Interviewer: The target is a Methanosphaera protein containing a desulfoferrodoxin ferrous iron-binding domain. Its sequence is: MVDFDFTNIIQCKNSGNVMELIYPGPTVDVNHVNIVEAKTEGEGEAKHLPVITRVDDGYTVKVGDIEHPMDEDHYIAVIEIIADGQVHKQYLKPGDKPEATFKIPEAENITAREFCTKHGLWQV

The starting binder is an antibody Fv, numbered sequentially along each chain: VH: QVQLVQSGAEVKKPGASVKVSCKAFGYTFSFYAIHWVRQAPGQGLEWVGWILFFKGRTNYAQKFQGRVTMTRDTSISTAYMELSRLRSDDTAVYYCARTDGARYYFDIWGQGTMVTVSS VL: DIQMTQSPSSVSASVGDRVTIACRASESIDDYLNWYQQRPGKAPQLLIYDANKLQSGVPSRFSGSGSGTDFTLTINSLQPEDFATYYCQQSESVPKTFGGGTKLEIK

Here is the predicted structure of the unmutated complex.
Amino acid sequence: MVDFDFTNIIQCKNSGNVMELIYPGPTVDVNHVNIVEAKTEGEGEAKHLPVITRVDDGYTVKVGDIEHPMDEDHYIAVIEIIADGQVHKQYLKPGDKPEATFKIPEAENITAREFCTKHGLWQV
Amino acid sequence: QVQLVQSGAEVKKPGASVKVSCKAFGYTFSFYAIHWVRQAPGQGLEWVGWILFFKGRTNYAQKFQGRVTMTRDTSISTAYMELSRLRSDDTAVYYCARTDGARYYFDIWGQGTMVTVSS
Amino acid sequence: DIQMTQSPSSVSASVGDRVTIACRASESIDDYLNWYQQRPGKAPQLLIYDANKLQSGVPSRFSGSGSGTDFTLTINSLQPEDFATYYCQQSESVPKTFGGGTKLEIK
Repeated sequence: MVDFDFTNIIQCKNSGNVMELIYPGPTVDVNHVNIVEAKTEGEGEAKHLPVITRVDDGYTVKVGDIEHPMDEDHYIAVIEIIADGQVHKQYLKPGDKPEATFKIPEAENITAREFCTKHGLWQV
Repeated sequence: QVQLVQSGAEVKKPGASVKVSCKAFGYTFSFYAIHWVRQAPGQGLEWVGWILFFKGRTNYAQKFQGRVTMTRDTSISTAYMELSRLRSDDTAVYYCARTDGARYYFDIWGQGTMVTVSS
Repeated sequence: DIQMTQSPSSVSASVGDRVTIACRASESIDDYLNWYQQRPGKAPQLLIYDANKLQSGVPSRFSGSGSGTDFTLTINSLQPEDFATYYCQQSESVPKTFGGGTKLEIK
């Protein structure tokens, strides 16, 4: 039995493309993809760990406690919030502020993650 | 100006401990990692470990696990490395260096602290 | 641990020469490779980061190349102030590891 979660982030071994798994097929081809493990601590945690703040009609996620750079060769490509079984995402471009606001109801279980083009997947 | 200033040279006997300080000037210290790197006379560079200044989280090279303790005092922007049960092969210059938390290279180094362990 | 093998361990060269220093990682580190210069009695100083990017203030005669496991530092038109020891360092993972160094001596 393959234990793939729909929220898994996977990476093609050959191309390096980073993808979100929408539906796991009957056989997951682990020879062609890696499951990307999210970091929750480490050398870069001050600038990579998402910070979730409750706002009037939702949540704001900033990356991180200290603002991460948003350069052409080193930026936050996506911020996601996972709340009550739903994934909400904001794609970002170089030059954008590394933050996103999501208009969602107050959630009991909430996490956030982001993908840095140089340093990978981080979550809180 | 941005710099890291280390405590002065130390002479110790085998079995003793040494505590080297690294004081930061000219930047917000709490948002950086401080790494410690040593260099025995005539030898190359060897990574000892790091401390994340804001939360105090540490990571030590396996070789030093159990003998090294890294700490910081946020009120005076100072990181410390303490090495215990000193041996003659711990004789080295000990450097502190920083990374900015998003780019993992050492852009600022302290001047080094010579620690000599001899009978 | 990722081991860094640096060659040569020393090289003698004349002012104006082109010098190439090699660094090999024991496993892929993508472009997470930095180069440092250390003059006698001084702390190391960053020259090149992320394999090929020049640190601010570093002369353009220095360049870096490579990705994966094989990396090169090149000094074009060697100057007297380039007499030093050079280290590569991987920043992919902890423990951070350095090459053994290359001592550049001027004939």

Where does it sit?

Designer: On a short target helix, E45 to H48, and nearby loops and strands bearing E43, I66, K118 and H119. The complexes are computer models, so every structure and binding outcome is a prediction rather than a measurement.

Interviewer: What does VH H35Y do to binding?

Designer: Predicted binding weakens. The histidine hydrogen-bonds to target E43, while the tyrosine variant has no reliable pose. The larger ring may not fit.

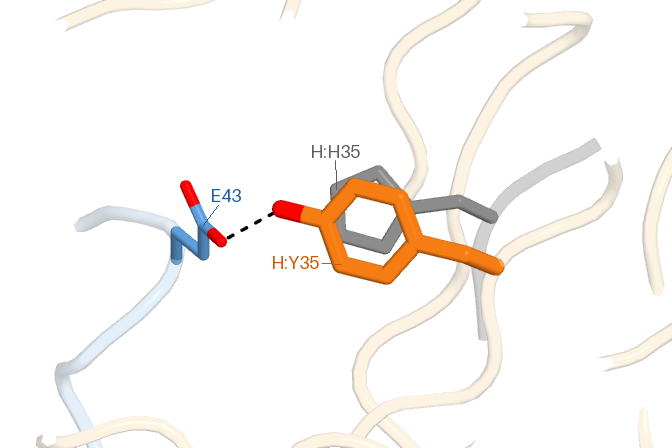
VH H35Y near target E43, with the old side chain gray, the new one orange and the target blue. In every panel, a dashed line is a polar contact in that particular model; a bond that most other predictions lack is treated as absent in the text.

Interviewer: Should I prioritize VL D31G?

Designer: No, predicted binding falls. This CDR-L1 aspartate forms a salt bridge with target K118. The variant's placement is uncertain, but glycine has no charge to offer the lysine.

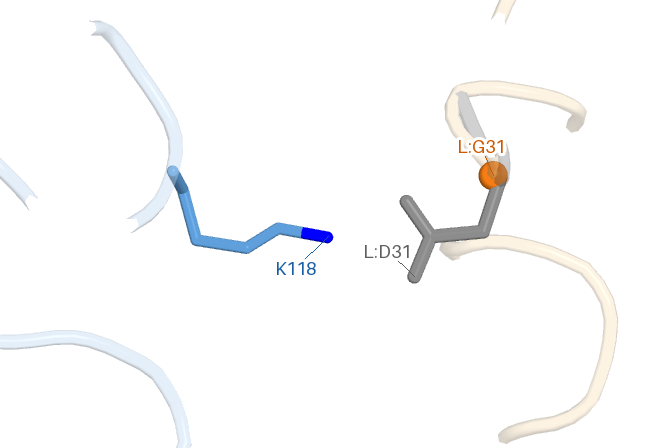
VL D31G laid onto the earlier pose, with target K118.

Interviewer: Does VH D100E give better affinity than the best design so far?

Designer: No, poorer computed affinity. The CDR-H3 aspartate holds target K47 through a salt bridge and a backbone hydrogen bond. Glutamate keeps the charge but yields no dependable pose, suggesting that length matters too.

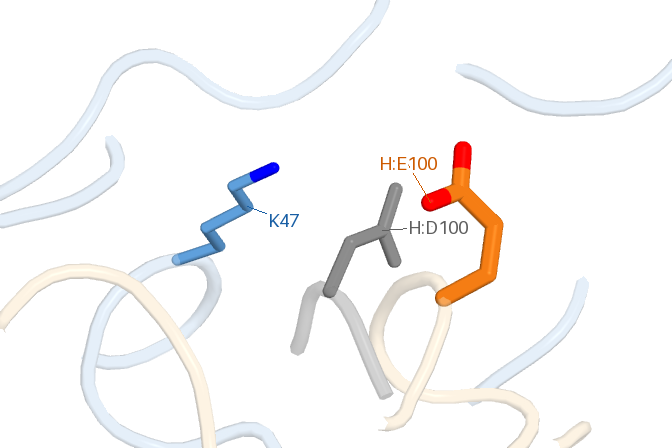
VH D100E laid onto the earlier pose, with target K47.

Interviewer: If the binder carried VH A102V, would binding strengthen?

Designer: No, it is expected to weaken. The alanine rests against target K47 and P69, with backbone hydrogen bonds to target H74 and H119. Branched valine may crowd this close approach, though its position is unresolved.

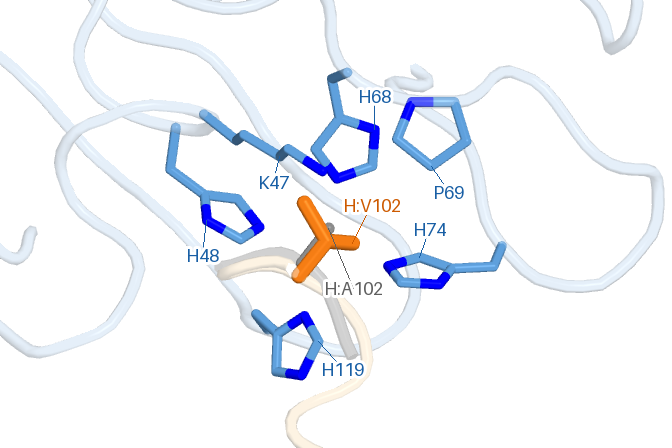
VH A102V among target K47, P69, H74 and H119.

Interviewer: Is the VH L52Q variant a stronger binder?

Designer: No, it is modelled as weaker. The CDR-H2 leucine lies against target E43 and E45, plausibly along their nonpolar portions. Polar glutamine may suit that surface less well, and no clear pose emerges.

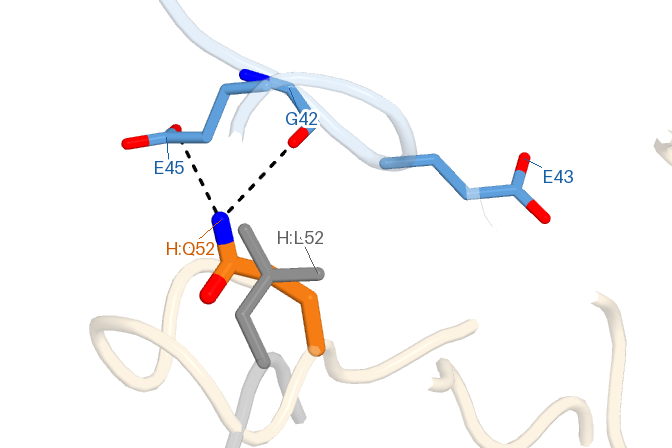
VH L52Q beside target G42, E43 and E45.

Interviewer: Does VH W50N make the binder stickier?

Designer: No, less sticky by prediction. The tryptophan covers target G42 and E43, where glycine leaves the backbone accessible to a flat ring. Asparagine probably cannot replace that broad surface, and the variant's geometry is uncertain.

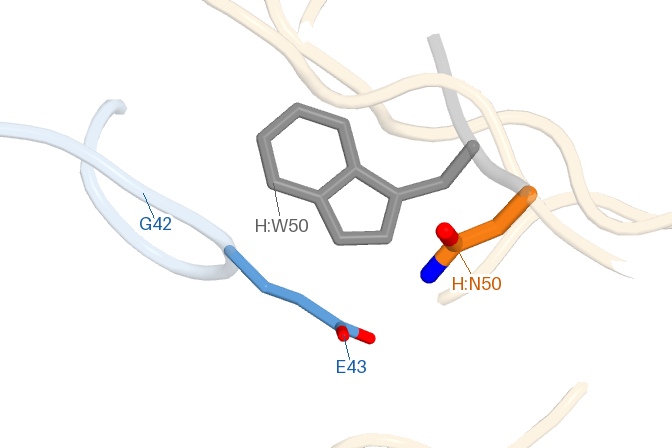
VH W50N beside target G42 and E43.

Interviewer: What consequence does VH H35R have?

Designer: Computed binding becomes weaker. Arginine might seem a natural partner for target E43, yet it gives no trustworthy pose. Since tyrosine also does worse, histidine's compact hydrogen-bonding geometry may be what counts.

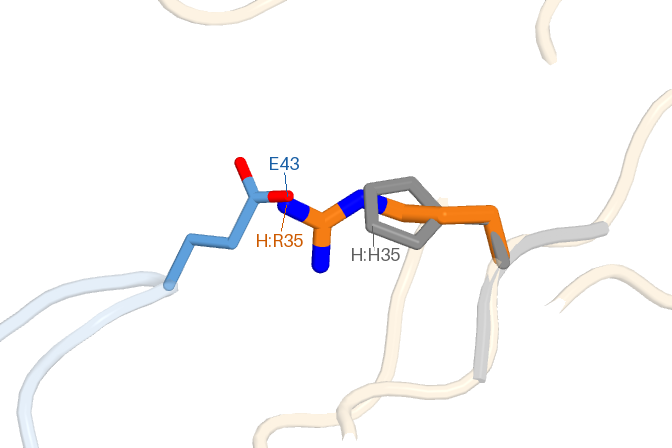
VH H35R laid onto the earlier pose, with target E43.

Interviewer: Is VH K55R one to prioritize?

Designer: Not particularly, as predicted binding is about unchanged. Either side chain only grazes target E45 from CDR-H2, which may explain the indifference. The lysine stays.

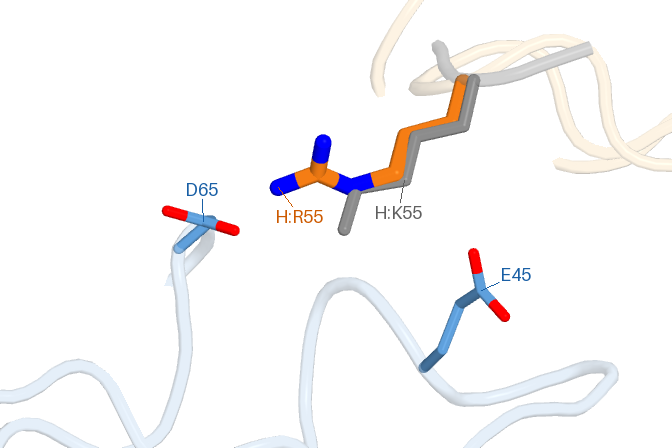
VH K55R near target E45 and D65.

Interviewer: Does VH L52I improve affinity?

Designer: No, expected affinity is poorer, and the variant cannot be placed reliably. Isoleucine is hydrophobic too, but branches closer to the backbone. Together with the glutamine result, this suggests that leucine's particular shape suits target E43 and E45.

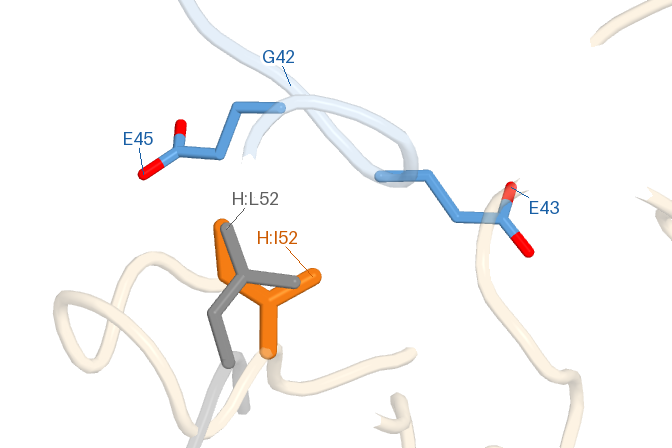
VH L52I beside target G42, E43 and E45.

Interviewer: Would binding get stronger with VH T99P?

Designer: No, it is predicted to weaken. The threonine hydrogen-bonds to target E43. Proline cannot donate that bond and may bend CDR-H3, though there is no firm pose to check. The starting design remains the best so far.

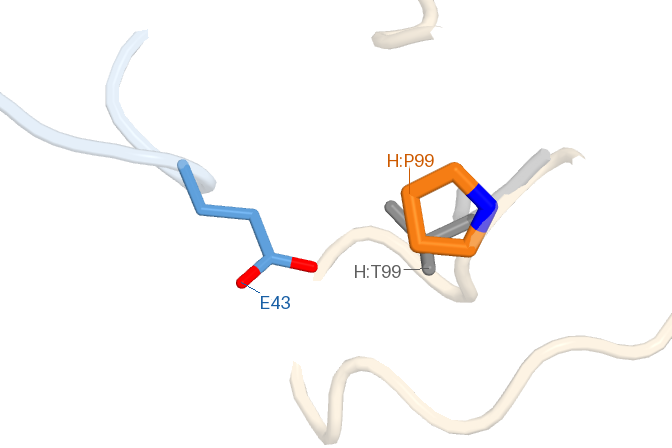
VH T99P laid onto the earlier pose, with target E43.

Interviewer: Is the VL Y32F variant stronger?

Designer: Yes, stronger in the model, and the substitution is carried forward. Tyrosine leans on target K118 and hydrogen-bonds to its backbone. Phenylalanine gives up that bond but touches both target K118 and H119, so losing the hydroxyl may let the ring settle better.

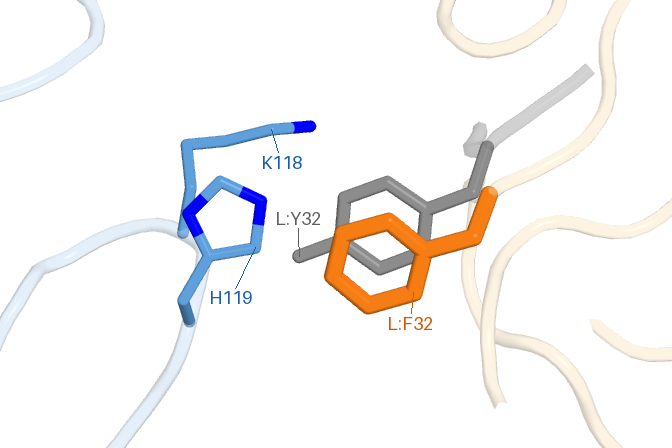
VL Y32F beside target K118 and H119.

Interviewer: Does VH Y104Q make that design stickier?

Designer: No, it is predicted to be far less sticky. This CDR-H3 tyrosine presses against target E43, G44 and H119 and hydrogen-bonds to the G44 backbone. Glutamine gives no credible pose, plausibly because spanning those segments takes a ring.

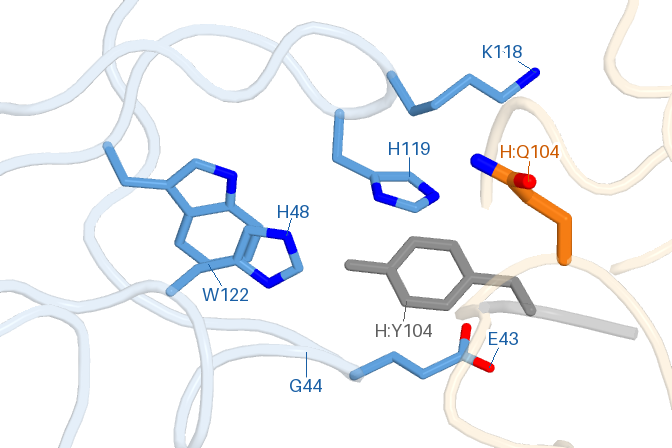
VH Y104Q laid onto the earlier pose, with target E43, G44 and H119.

Interviewer: What does VH F31N do?

Designer: Predicted binding strengthens, so it joins VL Y32F. Both CDR-H1 side chains contact target I66, and the backbone hydrogen bond between VH A102 and target H119 disappears. These contacts do not explain the gain.

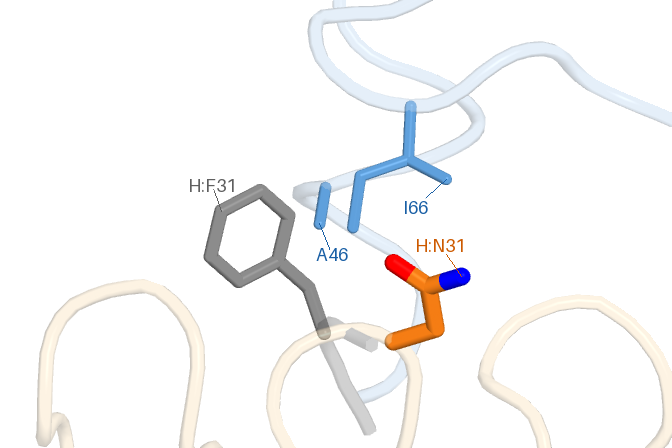
VH F31N near target A46 and I66.

Interviewer: Should I put VH G101F high on my list?

Designer: No, computed binding falls. Glycine only brushes target E43, G44, K47 and H48, whereas phenylalanine lies against target G44, A46, K47 and I66. VH D100 loses its backbone hydrogen bond to target K47, while a like-charge encounter between VL K53 and target K118 disappears. These mixed changes leave the decline unexplained.

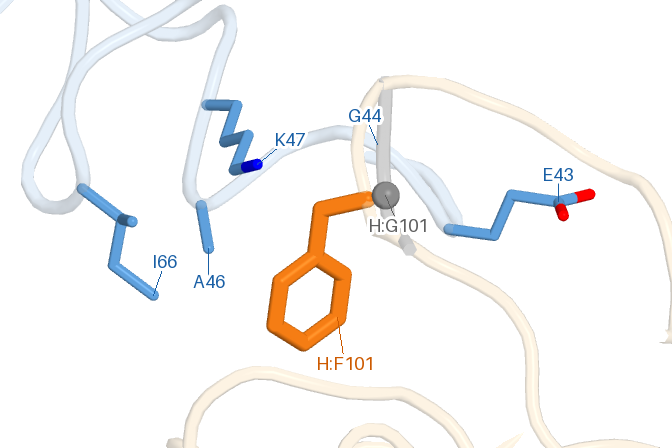
VH G101F among target G44, A46, K47 and I66.

Interviewer: Does VH Y104W beat the best design so far on affinity?

Designer: No, modelled affinity is poorer. Tryptophan keeps tyrosine's packing partners and adds target W122, while target K118 gains packing from VL D50 and is relieved of nearby VL K53. However, the hydrogen bond to target G44 goes, as does the backbone bond between VH D100 and target K47. Those losses may outweigh the added surface.

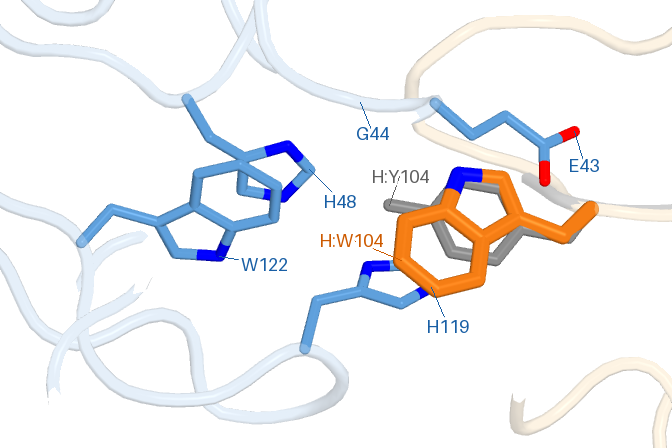
VH Y104W among target E43, G44, H119 and W122.

Interviewer: If the binder carried VL F32Y, would it bind more strongly?

Designer: No, predicted binding weakens. Tyrosine regains its hydrogen bond to the target K118 backbone but loses contact with target H119. Among backbone bonds, VH A102 to target H119 returns and VH D100 to target K47 goes. This round again favors phenylalanine, which stays.

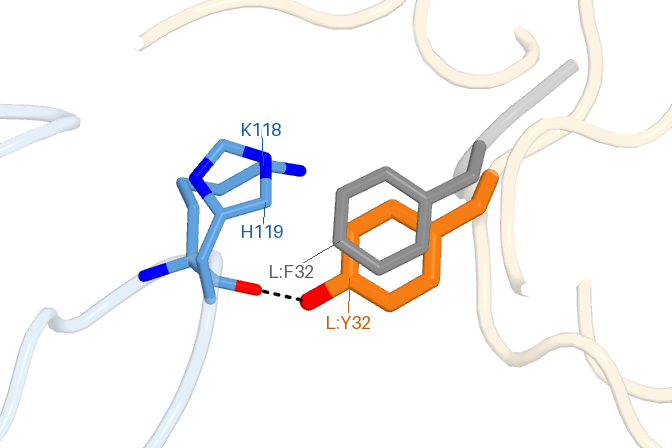
VL F32Y beside target K118 and H119.

Interviewer: Does VH G101Y make the binder stickier?

Designer: Yes, stickier by prediction, and it is kept. Where glycine hardly reaches, tyrosine covers target G44, A46, K47 and I66, while VH D100 loses its backbone bond to target K47. Phenylalanine does the same and fares worse, so packing alone cannot explain the gain. The hydroxyl may suit these partly polar surroundings, although no hydrogen bond from it is evident.

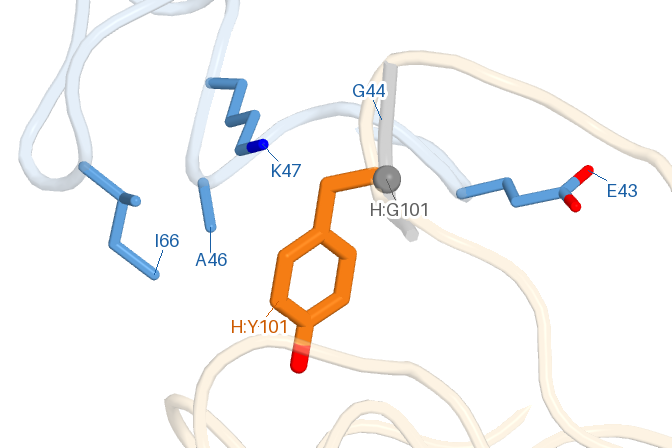
VH G101Y among target G44, A46, K47 and I66.

Interviewer: Which design is best overall?

Designer: The one carrying VH F31N/G101Y and VL Y32F, which has a confidently modelled interface and is predicted to bind far better than the start. Its sequence is: VH: QVQLVQSGAEVKKPGASVKVSCKAFGYTFSNYAIHWVRQAPGQGLEWVGWILFFKGRTNYAQKFQGRVTMTRDTSISTAYMELSRLRSDDTAVYYCARTDYARYYFDIWGQGTMVTVSS VL: DIQMTQSPSSVSASVGDRVTIACRASESIDDFLNWYQQRPGKAPQLLIYDANKLQSGVPSRFSGSGSGTDFTLTINSLQPEDFATYYCQQSESVPKTFGGGTKLEIK

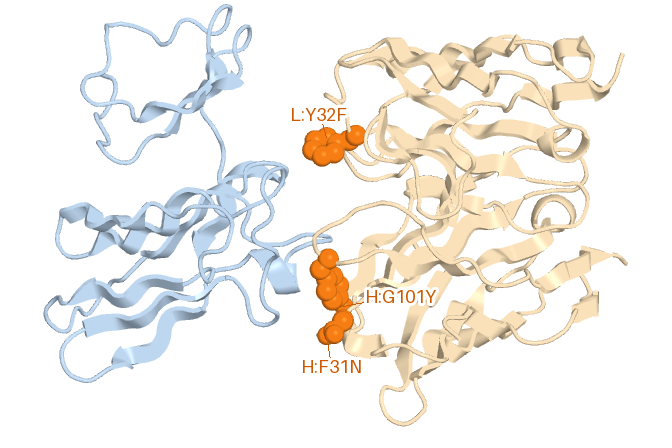
The final complex, with the target pale blue, the binder pale orange and side chains that differ from the start as orange spheres.

Interviewer: What does this target want from a binder?

Designer: The predictions favor matched charges around closely fitted rings. VH D100 pairs with target K47, and VL D31 and D50 with target K118. Basic VH R57, VH R103, VL K53 and VL K96 meet the target's acidic residues, though no round tests them.

Around target E43, they favor histidine at VH 35, tryptophan at VH 50, leucine at VH 52 and threonine over proline at VH 99. They prefer tyrosines at VH 101 and 104 near target G44, phenylalanine at VL 32 against target K118 and H119, and asparagine at VH 31 beside target I66.

They argue against enlarging VH H35 or A102, lengthening VH D100, removing the charge of VL D31 or, above all, replacing the ring of VH Y104 with glutamine. Similar side chains are often not interchangeable here: a hydroxyl helps predicted binding at VH 101 and hurts it at VL 32.